# Designing a nanobody against a bacterial nucleotidyltransferase domain

The target is a bacterial nucleotidyltransferase domain-containing protein, possibly represented here by a single domain.

Target sequence: MATIPNKIKNIIFEFINELEKNNIPIDEIFLFGSYAKGNYTPESDIDLLIVSPIFQGDIIEDKKKIRKYILKISSYLEIIPCSRKEFQKKNPFIKEITKKGLKITPSNTTFQ

Its site combines a hydrophobic patch (Ile59, Ile80, Phe93), an acidic cluster (Asp45, Asp47, Glu78) and the nearby Lys63. The binder is a nanobody, numbered sequentially along its chain.

Starting sequence: EVQLVESGGGLVQAGGSLRLSCVASGITVSLALLAWYRQPPGNERDWVATIFERRRYYADSVKGRFTVSRDNAKNTLYLQMNSLEPEDTATYYCWDRSSDIWGQGTLVTVSS

Folding the sequences together gives this model.
Amino acid sequence: MATIPNKIKNIIFEFINELEKNNIPIDEIFLFGSYAKGNYTPESDIDLLIVSPIFQGDIIEDKKKIRKYILKISSYLEIIPCSRKEFQKKNPFIKEITKKGLKITPSNTTFQ
Amino acid sequence: EVQLVESGGGLVQAGGSLRLSCVASGITVSLALLAWYRQPPGNERDWVATIFERRRYYADSVKGRFTVSRDNAKNTLYLQMNSLEPEDTATYYCWDRSSDIWGQGTLVTVSS
Repeated sequence: MATIPNKIKNIIFEFINELEKNNIPIDEIFLFGSYAKGNYTPESDIDLLIVSPIFQGDIIEDKKKIRKYILKISSYLEIIPCSRKEFQKKNPFIKEITKKGLKITPSNTTFQ
Repeated sequence: EVQLVESGGGLVQAGGSLRLSCVASGITVSLALLAWYRQPPGNERDWVATIFERRRYYADSVKGRFTVSRDNAKNTLYLQMNSLEPEDTATYYCWDRSSDIWGQGTLVTVSS
């Protein structure tokens, strides 16, 4: 299992708190990409899939809803928004992330 | 309406290279989340690669050998496939996340 640096965990935690503080509901969060695989570098992006009822499936418009919080917390955050409908559909892209990514539990920042 | 048309498949010997194209209409390739999938004979579709903004994601089985790219002027998505192996034999499809539309597919056969 990959060990996530504390600095990266803190950035993710701060981002989650910023969303919650601004009443943005979070159903699920998955860390994927190099940090989930353990092959990251200092320049690696933090790739997150975020499932929320505020997302409607238009990735450009959905990302606009959270862009200011991304910019406030870290330019290394790369967020792929995902609607509840898309998450339930389980297309191969979502399946791959949920199978090989690390699920984040916001209340205790546990990575599974 | 969204249409995706793949081309460039064919027969190639192991170790060889092939470039696939996916010409899009009804979407702007530079703004879309687009992906390549493949369906090996007798199997389900597998994710290959995704492109969104500056990010490119690859399945572990193809990382280092395949490169996803686009030409915004031609509104075309590409998949450059190098060091091909018989296990890469499949019908390759492009997919647009926002519309959930698939192309018709292009067959790639890699002989040993």

All structures and binding effects here come from prediction, and none from laboratory measurement. Each mutant is compared with the template, the best design so far.

## Around target Ile59 and Lys63

Against the starting template, the L31K, F52I and D100S mutant likely ties on binding. In CDR2, Ile52 preserves the phenylalanine's contact with target Ile59. Binder position 31 only grazes target Ile60 with either side chain, and position 100 gives up a marginal contact with target Lys89. The template stays.

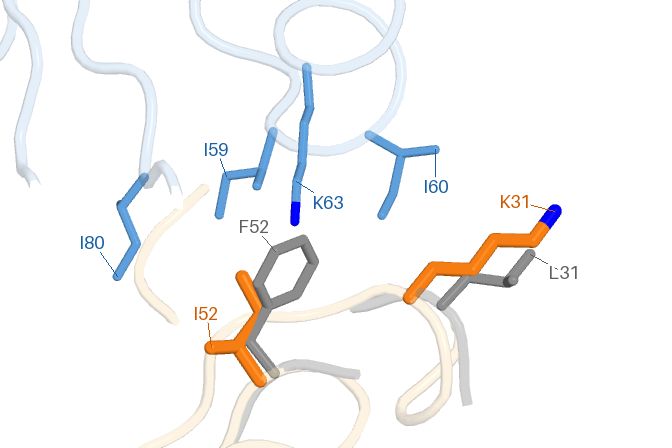
F52I and L31K near target Ile59, Ile60, Lys63 and Ile80, with old side chains gray, new ones orange and target residues blue. Here and below, any dashes link polar atoms that lie close in one sampled model; only those that persist from model to model count as bonds in the text.

Following E53K, predicted binding is sharply reduced. Binder Glu53 forms a salt bridge with target Lys63, despite lying near target Glu78. The mutant has no reliable modelled pose, but repulsion between the two lysines is a plausible cause.

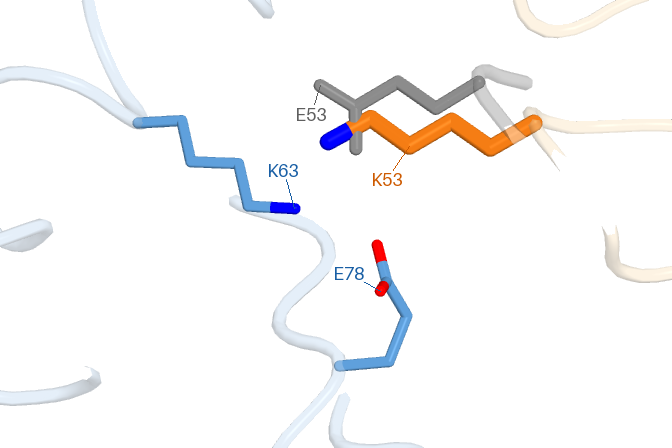
E53K beside target Lys63 and Glu78.

With S98N, the binder is expected to bind better. In CDR3, Ser98 only brushes target Gly57 and Ile59. Asn98 rests against target Asp58 and hydrogen-bonds to it and to the Ile59 backbone, so the longer amide seems well matched to this loop. The mutant becomes the template.

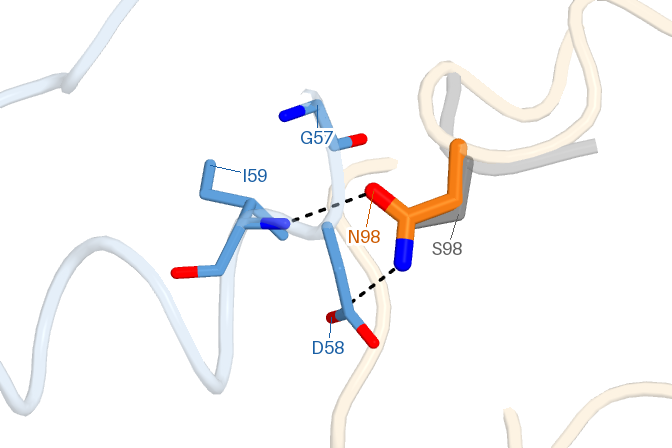
S98N beside target Gly57, Asp58 and Ile59.

Against this template, E53D likely loses on binding. Binder Asp53 keeps both the salt bridge to target Lys63 and the proximity to Glu78, so the contacts offer no clear explanation.

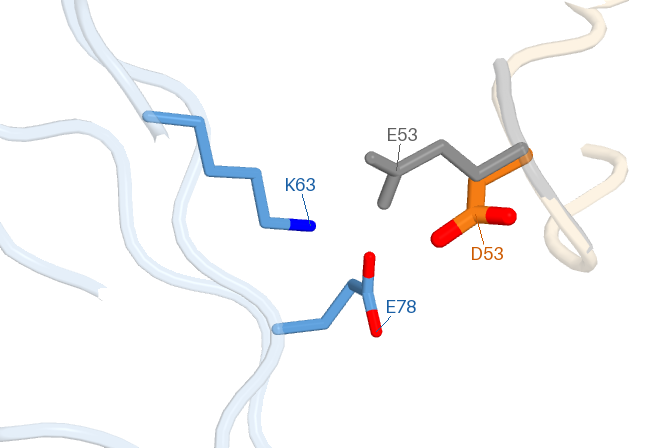
E53D beside target Lys63 and Glu78.

Following E53Q, R54K and N98L together, predicted binding falls. Gln53 trades the salt bridge with target Lys63 for a hydrogen bond. Lys54 still pairs with target Glu78 but, unlike arginine, misses Asp45. Leu98 cannot make the amide's hydrogen bonds and only skims target Gly57. Any of these losses could contribute.

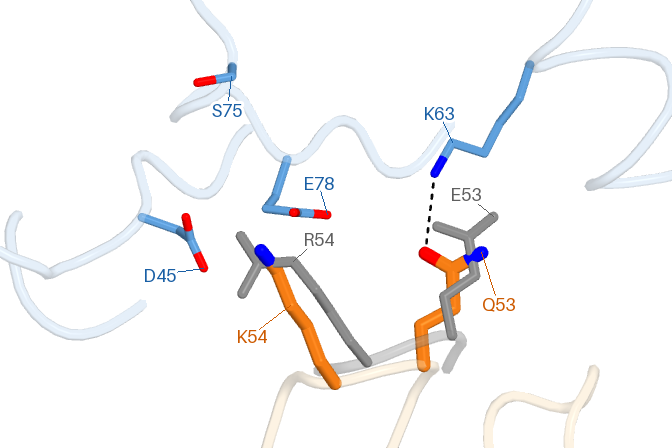
E53Q and R54K near target Asp45, Lys63, Ser75 and Glu78.

If F52V is made, the binder is predicted to bind worse. Phe52 lies against target Ile59 and Ile80, whereas valine scarcely reaches Ile80 and is probably too small to cover the patch. The hydrogen bond from binder Asn98 to target Asp58 also disappears.

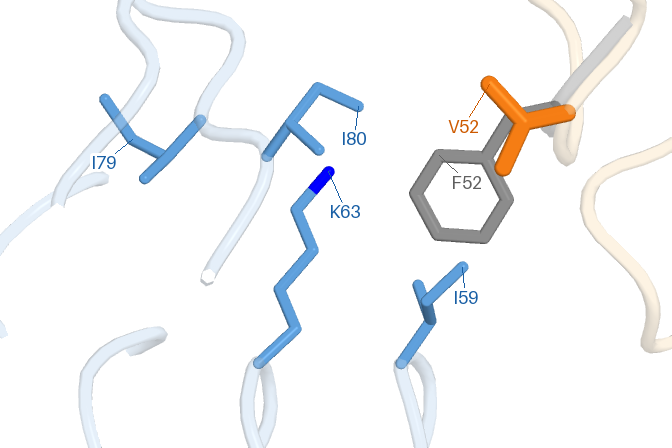
F52V near target Ile59, Lys63, Ile79 and Ile80.

## The CDR2 strand and target Phe32 and Asp47

Y58L likely ties with the template on binding. Either side chain at this binder position makes only glancing contact with target Lys37, suggesting a peripheral role. Tyrosine stays.

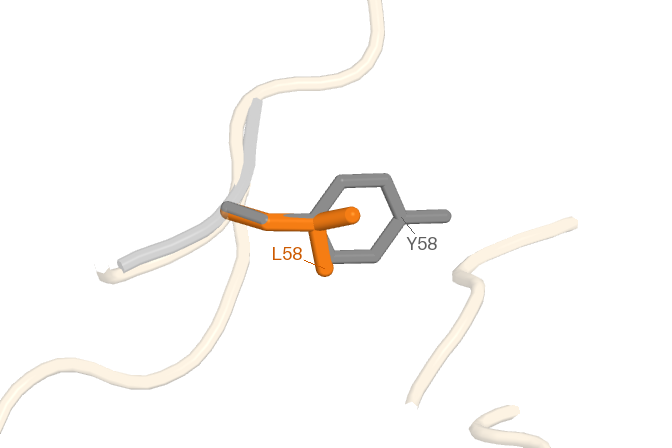
Y58L, with no target residue close enough to be drawn.

Following F52Y, E53D and Y57W, predicted binding is enhanced. Tyr52 retains contact with target Ile59 and Ile80 and adds a hydrogen bond to Lys63, while Asp53 loses its salt bridge to that lysine in this model. Trp57, like tyrosine, lies against target Phe32 and Asp47 and hydrogen-bonds to the latter. Binder Arg54 also gains hydrogen bonds to the target backbone at Ser75 and Leu77.

Since E53D alone is unfavorable in the preceding template, the aromatic substitutions may supply the gain, although this mutant cannot apportion it. All three enter the template.

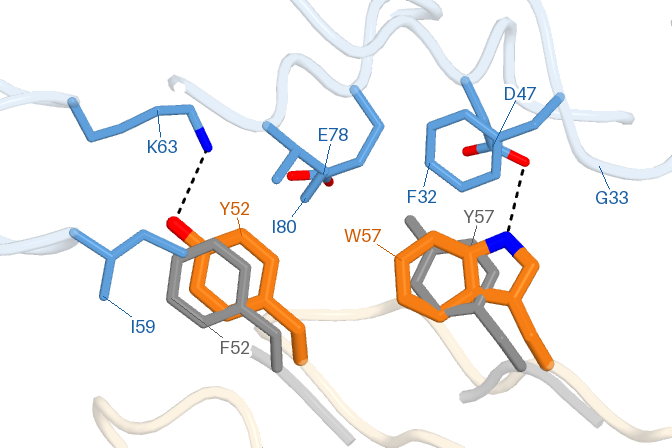
Y57W and F52Y near target Phe32, Asp47, Ile59, Lys63, Glu78 and Ile80.

With W57R, W95N and N98H, the binder is expected to bind far worse, and the model cannot place it with confidence. The substitutions remove Trp57 from target Phe32 and Asp47, Trp95 from target Asn91, Pro92 and Phe93, and Asn98 from the Asp58 loop. Losing two large aromatic surfaces may be costly, but no single substitution can be blamed.

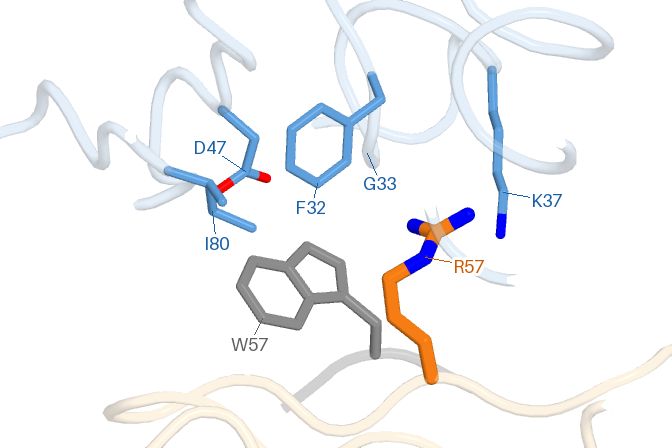
W57R near target Phe32, Gly33, Lys37, Asp47 and Ile80.

## CDR3 and CDR2 across the hydrophobic patch

Against the template, R97W likely wins on binding. Binder Arg97 forms a salt bridge with target Glu86 and a hydrogen bond to the Pro81 backbone. Trp97 instead nestles among target Ile59, Ile80, Cys82, Glu86, Asn91, Phe93 and Ile94, and hydrogen-bonds to Glu86. The indole appears to fill a largely hydrophobic pocket while still serving its acidic rim. This mutant is the new template.

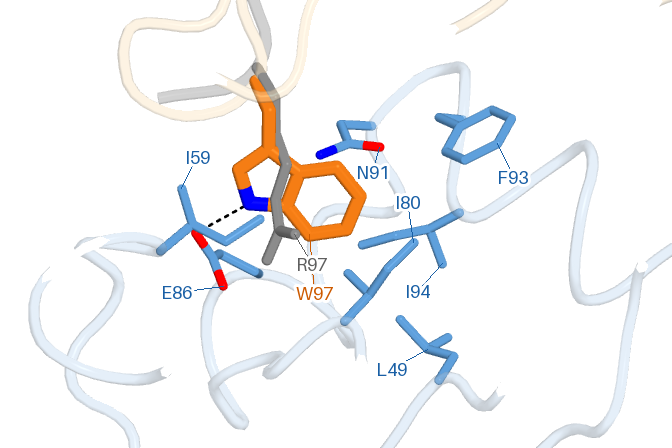
R97W among target Leu49, Ile59, Ile80, Glu86, Asn91, Phe93 and Ile94.

Following N98Y, predicted binding drops steeply. Tyr98 leans on target Gly57 and Asp58 but lacks asparagine's hydrogen bonds to Asp58 and the Ile59 backbone. Binder Tyr52 also loses its bond to target Lys63, and Arg54 its salt bridge to Asp45. The bulky ring may shift the nanobody as well as remove local bonds.

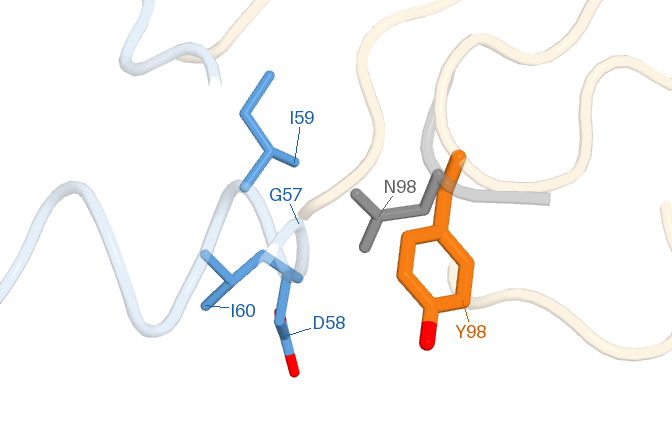
N98Y beside target Gly57, Asp58, Ile59 and Ile60.

If Y52W, D53L and R54H are made, the binder is predicted to bind worse. Trp52 touches more of the target, including Ile60 and Pro81, but loses the hydrogen bond to Lys63. Leu53 meets target Ile60 and gives up the Lys63 salt bridge, which Asp53 makes in the current template. His54 replaces salt bridges to target Asp45 and Glu78 with a hydrogen bond to Glu78. The added nonpolar contact apparently fails to offset these polar losses.

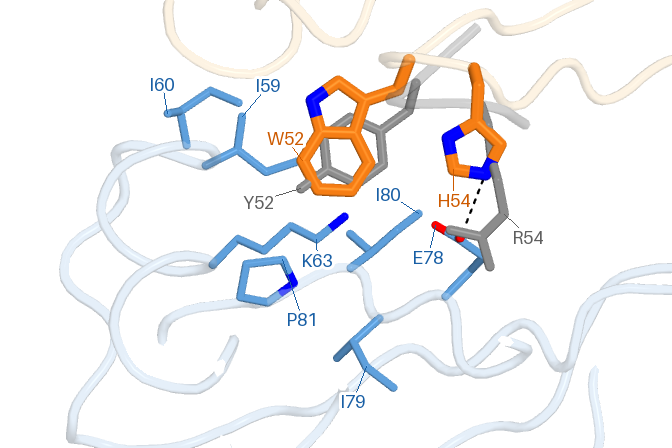
Y52W and R54H near target Ile59, Ile60, Lys63, Glu78, Ile80 and Pro81.

W97F likely loses to the template on binding. Phe97 occupies the same pocket and gains a backbone hydrogen bond to target Asn91, but it misses Ile80 and Cys82 and has no ring donor for Glu86. Framework Tyr37 of the binder also loses its hydrogen bonds to the target backbone at Pro92 and Phe93. Tryptophan's size and ring NH may both matter.

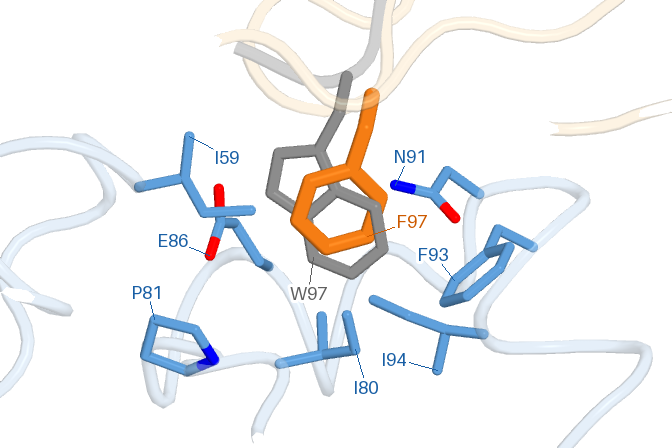
W97F among target Ile59, Ile80, Pro81, Glu86, Asn91, Phe93 and Ile94.

## Target Asp47 and its neighbors

Following W57Y, W97S and N98S, predicted binding is greatly reduced. Tyr57 keeps the hydrogen bond to target Asp47, and Ser98 bonds to the target backbone at Gly57 and Ile59, though not to Asp58. Ser97 hardly reaches target Ile59 and Glu86. The vacated pocket is a likely contributor, but this mutant does not isolate it.

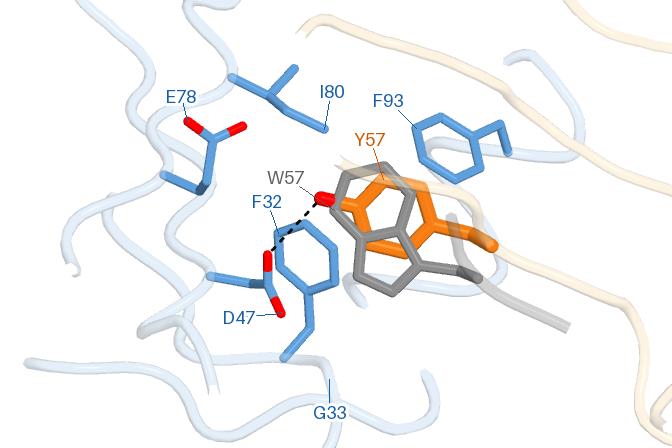
W57Y near target Phe32, Gly33, Asp47, Glu78, Ile80 and Phe93.

With W57Y alone, the binder is expected to bind worse. Tyrosine preserves contact with target Phe32, Asp47 and Phe93, including the Asp47 hydrogen bond, but loses Glu78. Tryptophan's broader ring probably fits better. The loss is smaller than in the preceding mutant, implicating the CDR3 substitutions there.

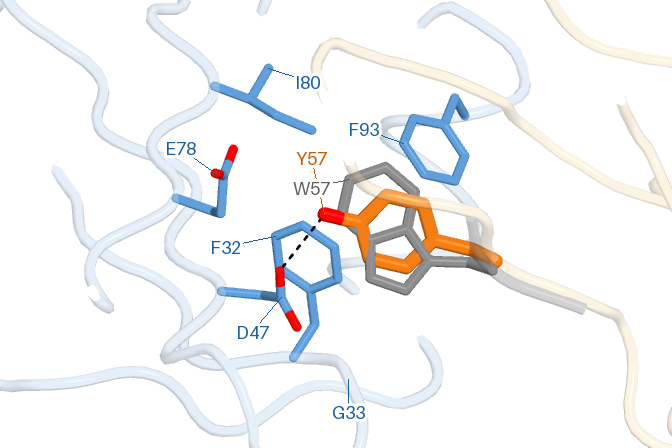
W57Y alone, near target Phe32, Asp47, Glu78, Ile80 and Phe93.

Against the template, the L33A, D53E and R55Q mutant likely loses heavily on binding. In CDR1, Ala33 retains target Ile59 but loses leucine's contacts with Ile80 and Phe93. Gln55 hydrogen-bonds to target Asp47, whereas arginine forms salt bridges with both Asp45 and Asp47. Glu53 pairs with target Arg67 as well as Lys63, which seems insufficient to compensate.

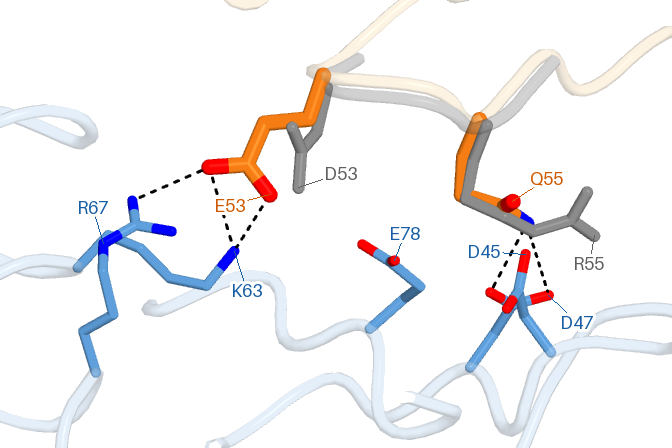
R55Q and D53E near target Asp45, Asp47, Lys63, Arg67 and Glu78.

## The interface as a whole

The best design carries F52Y, E53D, Y57W, R97W and S98N. It has a confidently modelled interface and is predicted to bind far better than the starting nanobody.

Final sequence: EVQLVESGGGLVQAGGSLRLSCVASGITVSLALLAWYRQPPGNERDWVATIYDRRRWYADSVKGRFTVSRDNAKNTLYLQMNSLEPEDTATYYCWDWNSDIWGQGTLVTVSS

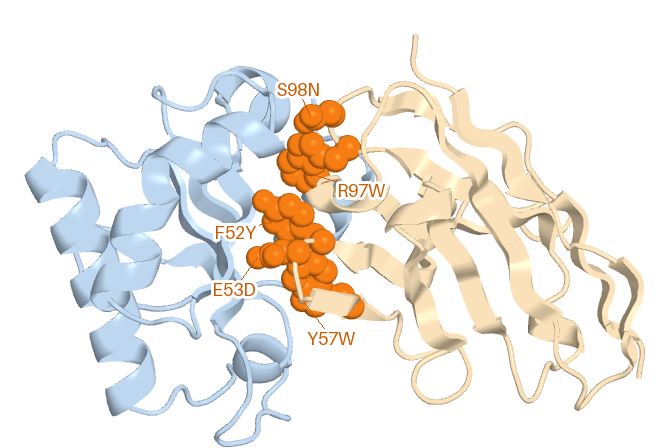
The final complex, with the target pale blue, the binder pale orange and side chains that differ from the start shown as orange spheres.

The predictions favor broad coverage of target Ile59, Ile80 and Phe93, with tryptophan at binder position 97 and a sizeable residue such as tyrosine at 52. Binder Leu33 and Trp95 add to this surface, though neither is varied alone. They also favor tryptophan at 57, against target Phe32 and Asp47, and asparagine at 98, bonding to the Asp58 loop.

At the charged edge, the favored designs keep an acidic residue at binder position 53 for target Lys63, and arginines at 54 and 55 for the acidic cluster. The evidence for those arginines comes only from combined substitutions. The predictions argue against lysine at 53, a small side chain at 52, smaller rings at 57 or 97, and a bulky aromatic at 98.